The target is a PASTA domain-containing protein from Actinoplanes.

Target sequence: MSRAGLGPLLILLVGALSPASCASAPAAVGAARVTVPDLIGAEADAIGEQSAQAGVKPILRYRWDSTAAPRTVIAVAPTPGTTVERGTSITVEVAGAPGASLDERIAADREHFVGLGTDPDGTLVIAVAAGADRAAAVAALGTTLLNRRFRTVVCPVTHADLERIRAEVSATASLHATGYTVHMEATACAVRLTGDIAPPVVRALHQRYGGALIVSSGPSPTPHT

Starting minibinder sequence: MRISIYFKTKRNTYDVVFDAKSKEEILEYKEGFRPYLDPEVWKAFKKAIKKVLKGYTVDEVEV

A model of the two together, with the target as the first chain:
């Protein structure tokens, strides 16, 4: 009878049975009706994730005349708490002006990015630089990726590498008698040389640059007679 | 005369390089490059060639 201490152990087992394991289950994924999230006061870069979690599509409107801190959500329509169909567009008003564009952010951050392109189906292709953290690179693009289909490619080279290769290829003496173009194709992680290039020159260029150079053959722009 | 023009677009850079002996060859090269150039670069290239034919040197073009 003096073993009241065993009762506390049963209380501890009850406490263990109260864990958040079942109570923390998320709302049903794919529900037909969803609730407009309360984004007011959120940082602009949080809009995408929070809207996706809530099942709505955010459409941004910038209010340059607001006195709120720039890049802060100041209004949401329909009103937060409103029940809507999954995938409904909501209007999210953000204080301040739009930040740098997708192209501007990529061009300003050559540590993370080689460049940007578009697939034939309209999907954005973001070329991530050698040694960069892919997730950090995508996060740095923030609201410029909202409602955009995109994929990443990780390059074994940097933008600076490809710029150097473009300049060197363009100045290659063995090409002087040939009409050609040279351009950086960031989504291929390579420089593209286009022209009717003699096979020995192609082999020498590939030996020097490897996979960082693509040679595309086609009708020569060179005049005949 | 070697013509080497660097085009800078929002997303890409292009070099167009050829060697022409006359204004007629310059025009032939211009038309020959058409299938190799994106529409916006082609438009800028045509304008650059008009300047070259008037005797200007064109090294770089921002598209």

All structures here are computed rather than measured, as is every verdict on whether a replacement strengthens, weakens or preserves binding.

Q: Where does the R11Y/Y36S variant land relative to the starting design?

A: Far below it, by prediction. In the starting binder, loop residue Arg11 forms a salt bridge with the target's Asp103, hydrogen bonds to its Thr118 and rests against its Leu116. Tyr36, in the binder's first helix, lies against target Thr194 and Pro221 and hydrogen bonds to the backbone of Pro219. The variant cannot be placed on the target reliably, so its contacts are unknown. Losing either the positive charge or the aromatic ring could be costly, and this trial does not separate them. The starting design remains the current lead.

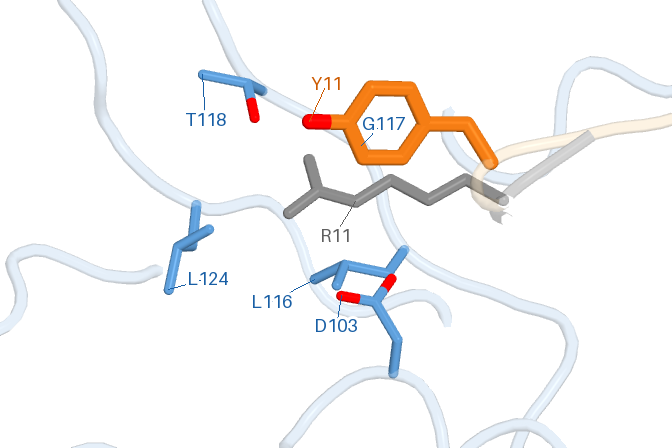
R11Y, with the variant laid onto the earlier pose, showing the old side chain in gray, the new one in orange and target residues including Asp103, Leu116 and Thr118 in blue. Throughout, dashed lines are the polar contacts of just the one model drawn; the text goes by what most predictions agree on, which may be fewer bonds.

Q: Could Y36F boost the binder's affinity for the target?

A: Yes, it is predicted to boost binding. Removing the hydroxyl from binder residue 36 gives up the hydrogen bond to the target's Pro219 backbone, and the ring now sits against target Thr194 and Pro219. This suggests that a ring resting on these largely nonpolar surfaces matters more than the hydrogen bond, although the contacts do not show why the design gains. Y36F is carried forward.

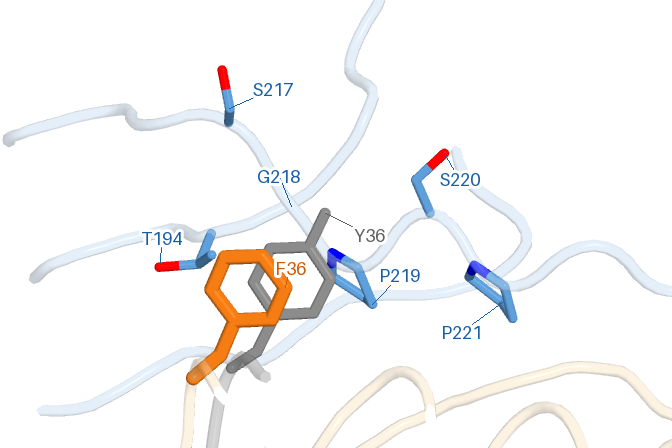
Y36F beside target residues including Thr194, Pro219 and Pro221.

Q: Would N12D make the binder better?

A: Probably, yes; its predicted binding improves. The binder's loop residue Asn12 only grazes target Met184 and Ala186, whereas Asp12 leans on target His183 and hydrogen bonds to it. Binder Tyr14 also gains a hydrogen bond to that histidine, while binder Thr13 loses one to target Arg166. A carboxylate is a good acceptor for a histidine NH, which may help in this version of the binder. N12D joins the current lead.

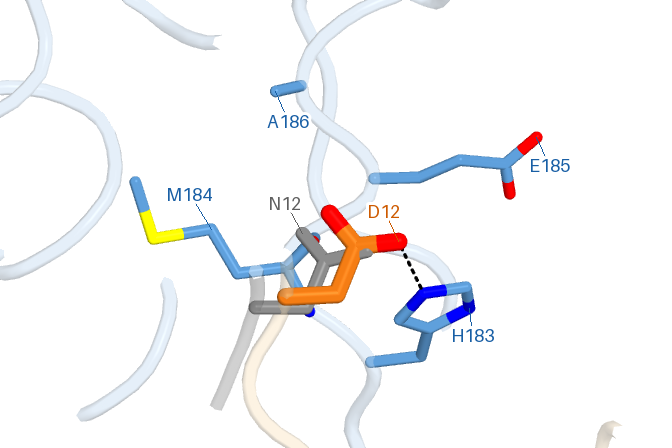
N12D with target His183, Met184, Glu185 and Ala186.

Q: How does F18T/D19H compare with the current lead?

A: It is predicted to fall far below it. Both positions lie in the binder's second strand, which pairs with a target strand through backbone hydrogen bonds. Locally, little changes: binder Thr18 skims target Thr178 and Gly179 as Phe18 does, and binder His19 keeps Asp19's backbone bond to Thr178 while also resting against it. Farther along, the backbone bond between binder Thr13 and target Met184 disappears. Binder Asp12 and Tyr14 lose their hydrogen bonds to target His183, with the aspartate turning to Met184. The pairing may be disturbed, but neither replacement can be singled out, and neither is kept.

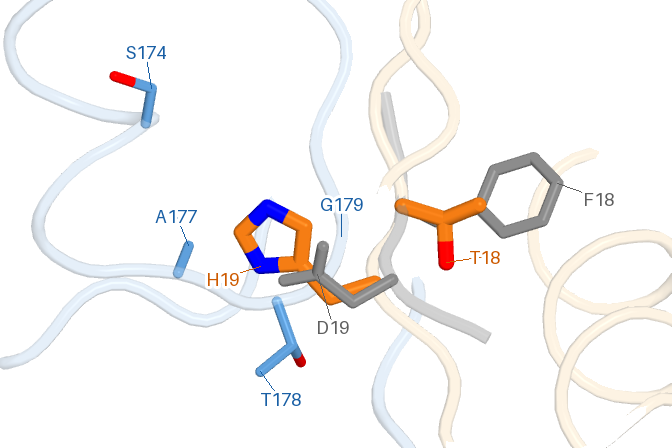
F18T/D19H near target Ser174, Ala177, Thr178 and Gly179.

Q: Could E28K/Y29W tighten the binder's hold on the target?

A: Yes, tighter binding is expected. In the binder's first helix, Glu28 touches target Thr222 and hydrogen bonds to His224. Its successor, Lys28, lies along target Pro223 and His224 and makes a backbone-to-backbone bond with the latter. Binder Tyr29 hydrogen bonds to target Thr178 and touches Gly179 and Pro221. Trp29 gives up that hydrogen bonding but spreads across target Thr178, Gly179, Pro221, Thr222 and Pro223. Binder Glu31 also comes to rest on target His224.

The broad indole ring plausibly bridges the start of the target strand and the proline-rich tail, though this trial cannot divide the credit. Both replacements are carried forward.

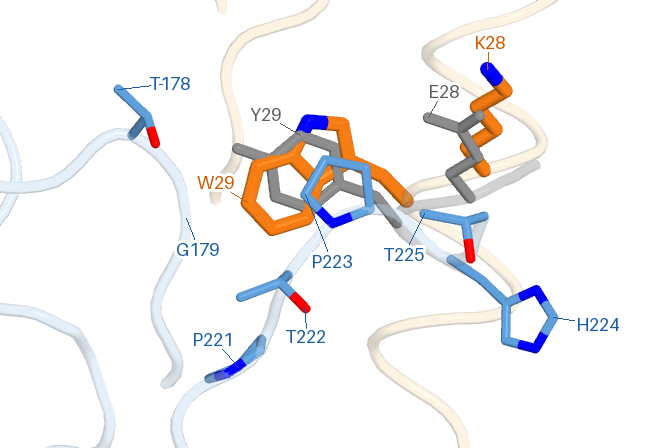
E28K/Y29W with target Thr178, Gly179 and the stretch from Pro221 to Thr225.

Q: Would W29L improve the binder?

A: Probably not; it looks worse in the prediction. Where binder Trp29 spans the target's Thr178, Gly179 and tail, leucine finds no lasting contact. Binder Lys28 and Glu31 also let go of target His224. Being hydrophobic is apparently not enough here, and the neighbouring contacts may depend on tryptophan holding the tail in place. The current lead keeps Trp29.

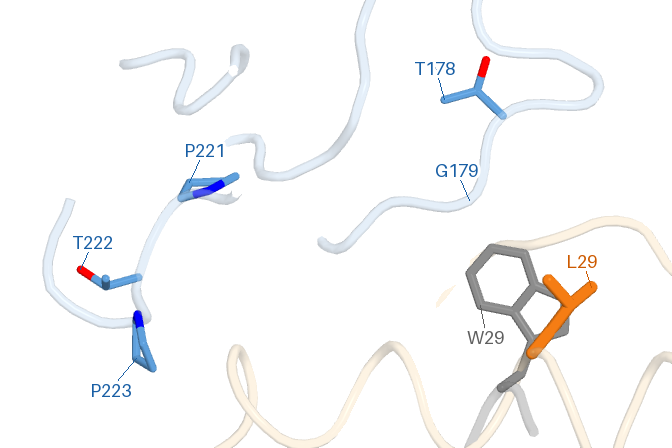
W29L with target Thr178, Gly179, Pro221, Thr222 and Pro223.

Q: Where does D19N land relative to the current lead?

A: On par with it, as computed. Binder Asn19 keeps the backbone hydrogen bond to target Thr178, though it no longer nestles against that residue, and binder Arg2 loses its contacts with target Ser174. A backbone bond needs no side-chain charge, which may be why the neutral amide serves about as well. Asp19 stays.

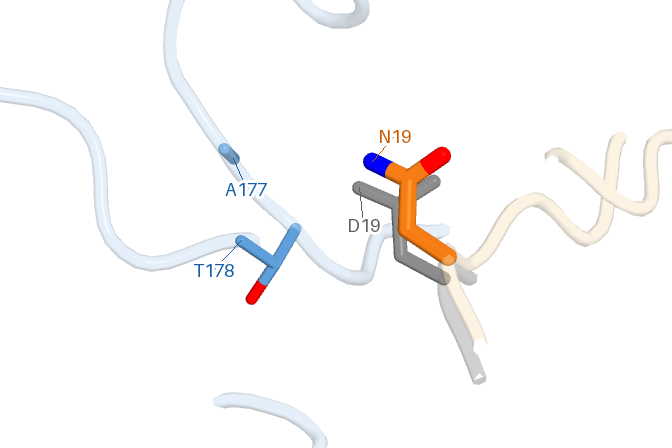
D19N beside target Ala177 and Thr178.

Q: Could D12N strengthen binding in the current lead?

A: No, predicted binding stays about level. With asparagine restored, binder residues 12 and 14 lose their hydrogen bonds to target His183, and Asn12 merely brushes target Met184, Glu185 and Ala186. Meanwhile, binder Thr13 gains a hydrogen bond to target Glu163, and binder Val16 settles against target Thr181. These gains may offset the losses, so aspartate's earlier advantage seems to depend on the rest of the binder. The current lead retains Asp12.

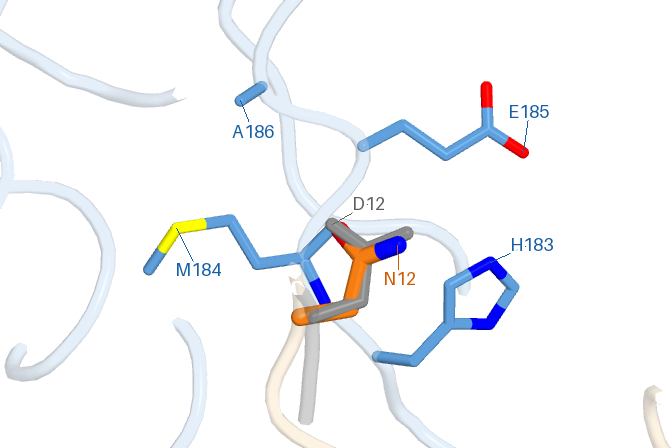
D12N alongside the target stretch from His183 to Ala186.

Q: Would L37N make for a better binder?

A: Probably not; it is predicted to be far worse. Binder Leu37, in the loop after the first helix, hardly reaches target Thr181, and Asn37 has no consistent target contact. Elsewhere, binder Phe33 loses touch with target Gly179, and the hydrogen bonds to target His183 vanish, despite new contacts with target Met184 and Ser170. So faint a direct contact does not explain so large a drop. Leucine may instead support the binder's own hydrophobic core, where a polar amide would fit poorly. Leu37 stays.

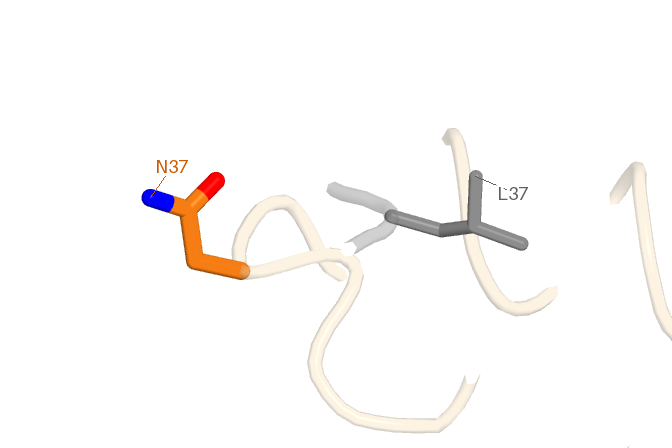
L37N, with the old binder laid onto the new pose and no target residue close enough to be drawn.

Q: Where does W29F stand against the current lead?

A: Far below it, according to the prediction. Binder Phe29 still meets the target's Pro221, Thr222 and Pro223 but loses Thr178 and Gly179. Among other shifts, binder Arg2 moves from target Ser174 to Ser170, and binder Asp12 loses its hydrogen bond to target His183. A single ring seems too small to bridge both parts of the site. The contacts do not explain why the drop is larger than with leucine, which touches less. Trp29 is retained.

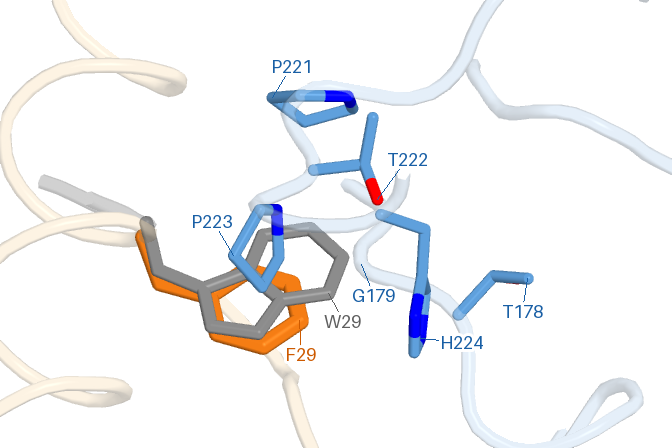
W29F with target Thr178, Gly179 and the stretch from Pro221 to His224.

Q: Could D15V raise the binder's affinity?

A: No, modelled binding is about unchanged. Asp15, in the binder's second strand, forms a salt bridge with target Arg166 and a backbone bond with target Val182. Valine preserves the backbone bond and lies against the arginine, which binder Thr13 now touches too, while binder Asp12 loses its hydrogen bond to target His183. Valine's liking for strands and its contact with the arginine may compensate for the missing charge. Asp15 remains in the current lead.

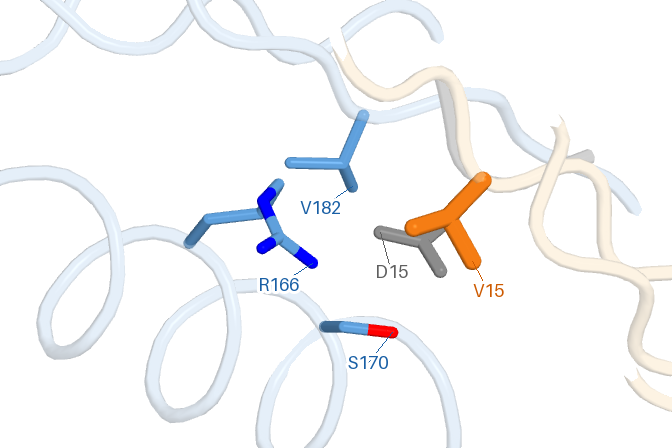
D15V with target Arg166, Ser170 and Val182.

Q: Would F36Y make the current lead better?

A: Probably not; it looks unchanged in the prediction. By this trial, binder Phe36 covers target Thr194, Pro219, Ser220 and Pro221. Tyrosine sits against target Thr194, Gly218 and Pro219 and hydrogen bonds to the Gly218 backbone. Either ring appears to suit this patch, so phenylalanine's earlier edge does not hold in every setting. Phe36 is kept.

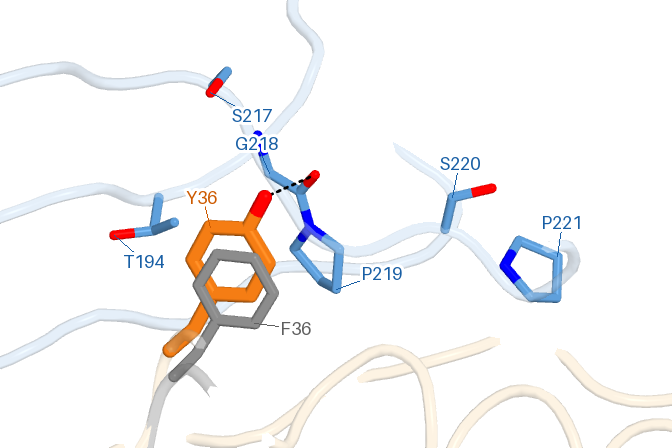
F36Y with target Thr194 and the stretch from Ser217 to Pro221.

Q: Where does the D15L variant land relative to the current lead?

A: Below it, by prediction. Binder Leu15 maintains the backbone bond and close contact with target Val182, but the salt bridge to target Arg166 goes with nothing in its place. Lost charge cannot be the whole reason, since valine is tolerated. The difference may be that aspartate and valine each engage the arginine, whereas leucine does not. The replacement is dropped.

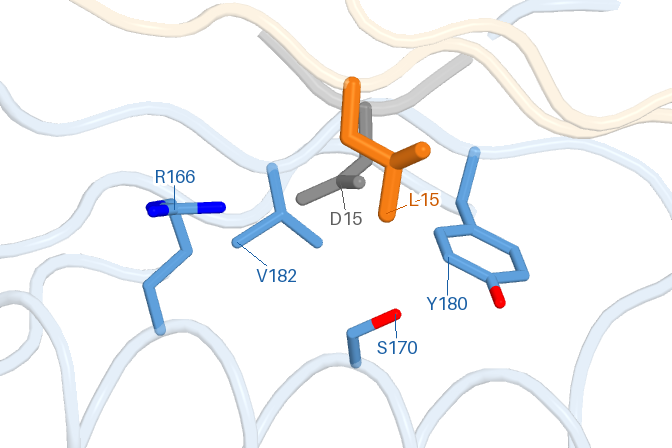
D15L with target Arg166, Ser170, Tyr180 and Val182.

Q: Could F18S boost binding to the target?

A: No, it is expected to reduce binding sharply. Binder Phe18 has only glancing contact with target Thr178 and Gly179, yet the serine variant yields no trustworthy bound arrangement. Direct contacts cannot account for that. The ring may brace the binder's fold and keep its pairing strand in position, an inference that also fits the F18T/D19H trial. Phe18 stays.

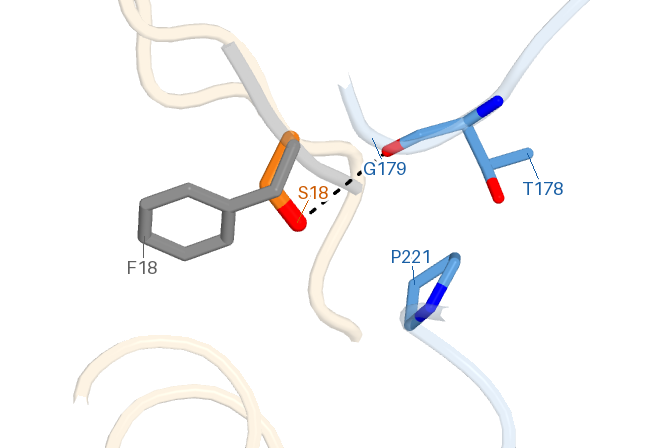
F18S near target Thr178, Gly179 and Pro221.

Q: Would G32D/F33N improve the design?

A: Probably not; the computed outcome is far worse. Phe33, in the binder's first helix, rests on target Gly179, Tyr180, Thr181 and Pro221, while Asn33 holds on to none of them. Binder residue 32 only skirts the target's tail, whether glycine or aspartate. Binder Lys28 also loses target His224, and binder Asp12 loses its hydrogen bond to target His183. Removing the ring is a plausible cause, but the added charge next door is not tested alone. Neither replacement is kept.

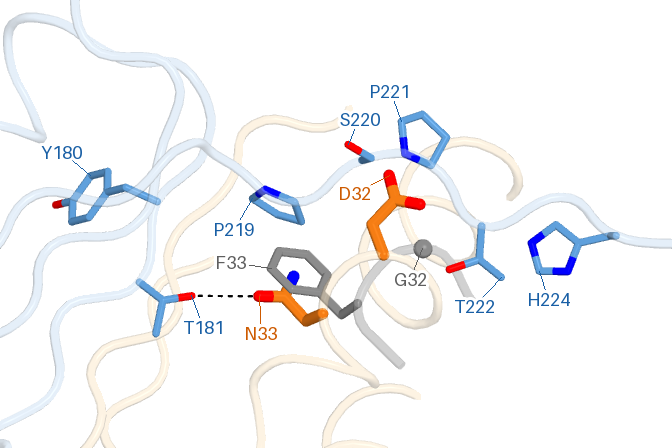
G32D/F33N with target residues including Tyr180, Thr181, Pro221 and Thr222.

Q: How does W29H fare against the current lead?

A: It is predicted to land below it. Of the target surface that binder Trp29 covers, His29 reaches only Thr222. Binder Lys28 loses its contact with target Pro223 and its backbone bond to His224, and binder Glu31 leaves that histidine too, although binder Val16 gains a contact with target Thr181. The smaller, more polar ring seems unable to span the site. Trp29 stays.

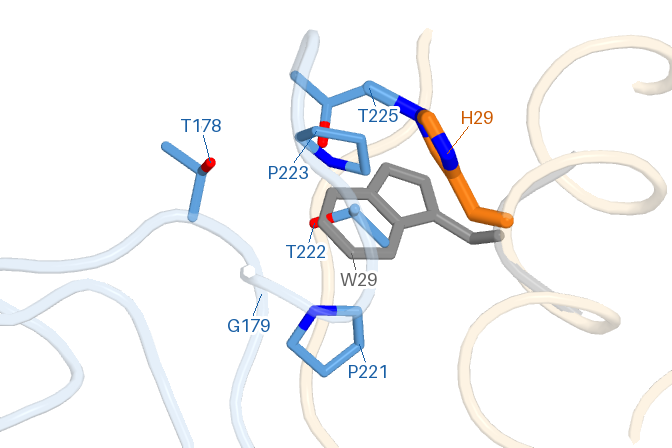
W29H with target residues including Thr178, Gly179, Pro221, Thr222 and Pro223.

The best design overall carries N12D/E28K/Y29W/Y36F. It is predicted to be far better than the starting design, and its interface is modelled with confidence.

Final sequence: MRISIYFKTKRDTYDVVFDAKSKEEILKWKEGFRPFLDPEVWKAFKKAIKKVLKGYTVDEVEV

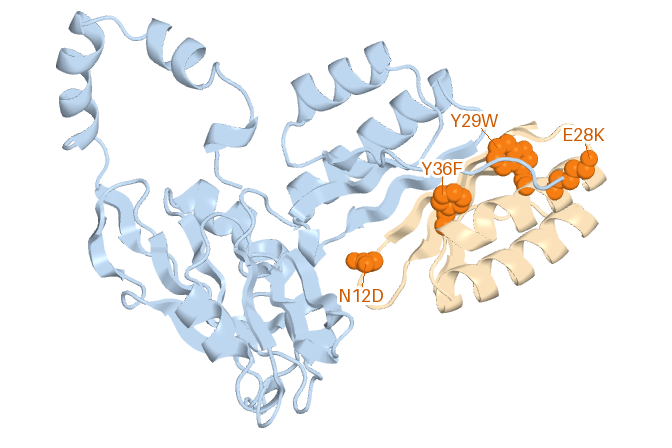
The whole final complex, with the target in pale blue, the binder in pale orange and the side chains that differ from the start as orange spheres.

The predictions favor a binder that pairs a strand with the target and lays aromatic side chains beside it. Binder residues 13, 15, 17 and 19 make backbone bonds to target Met184, Val182, Tyr180 and Thr178, respectively. There is some freedom along this edge of the binder: aspartate or valine serves at 15, and aspartate or asparagine at 19 and, in the final setting, at loop position 12. Binder Arg11 supplies a positive charge opposite target Asp103, though its contribution is not isolated.

On the binder's helix, the clearest preference is for tryptophan at 29, reaching from target Thr178 and Gly179 to the proline-rich tail. The favored design accompanies it with phenylalanine at 33 and lysine at 28, each tested only within a pair of replacements, while either phenylalanine or tyrosine suits 36.

The predictions argue against leucine, phenylalanine or histidine at binder position 29, against leucine at 15 and, less certainly, against small polar residues at 33 and 36. They also favor keeping the binder's hydrophobic Phe18 and Leu37, which scarcely meet the target but may hold the binding surface in shape.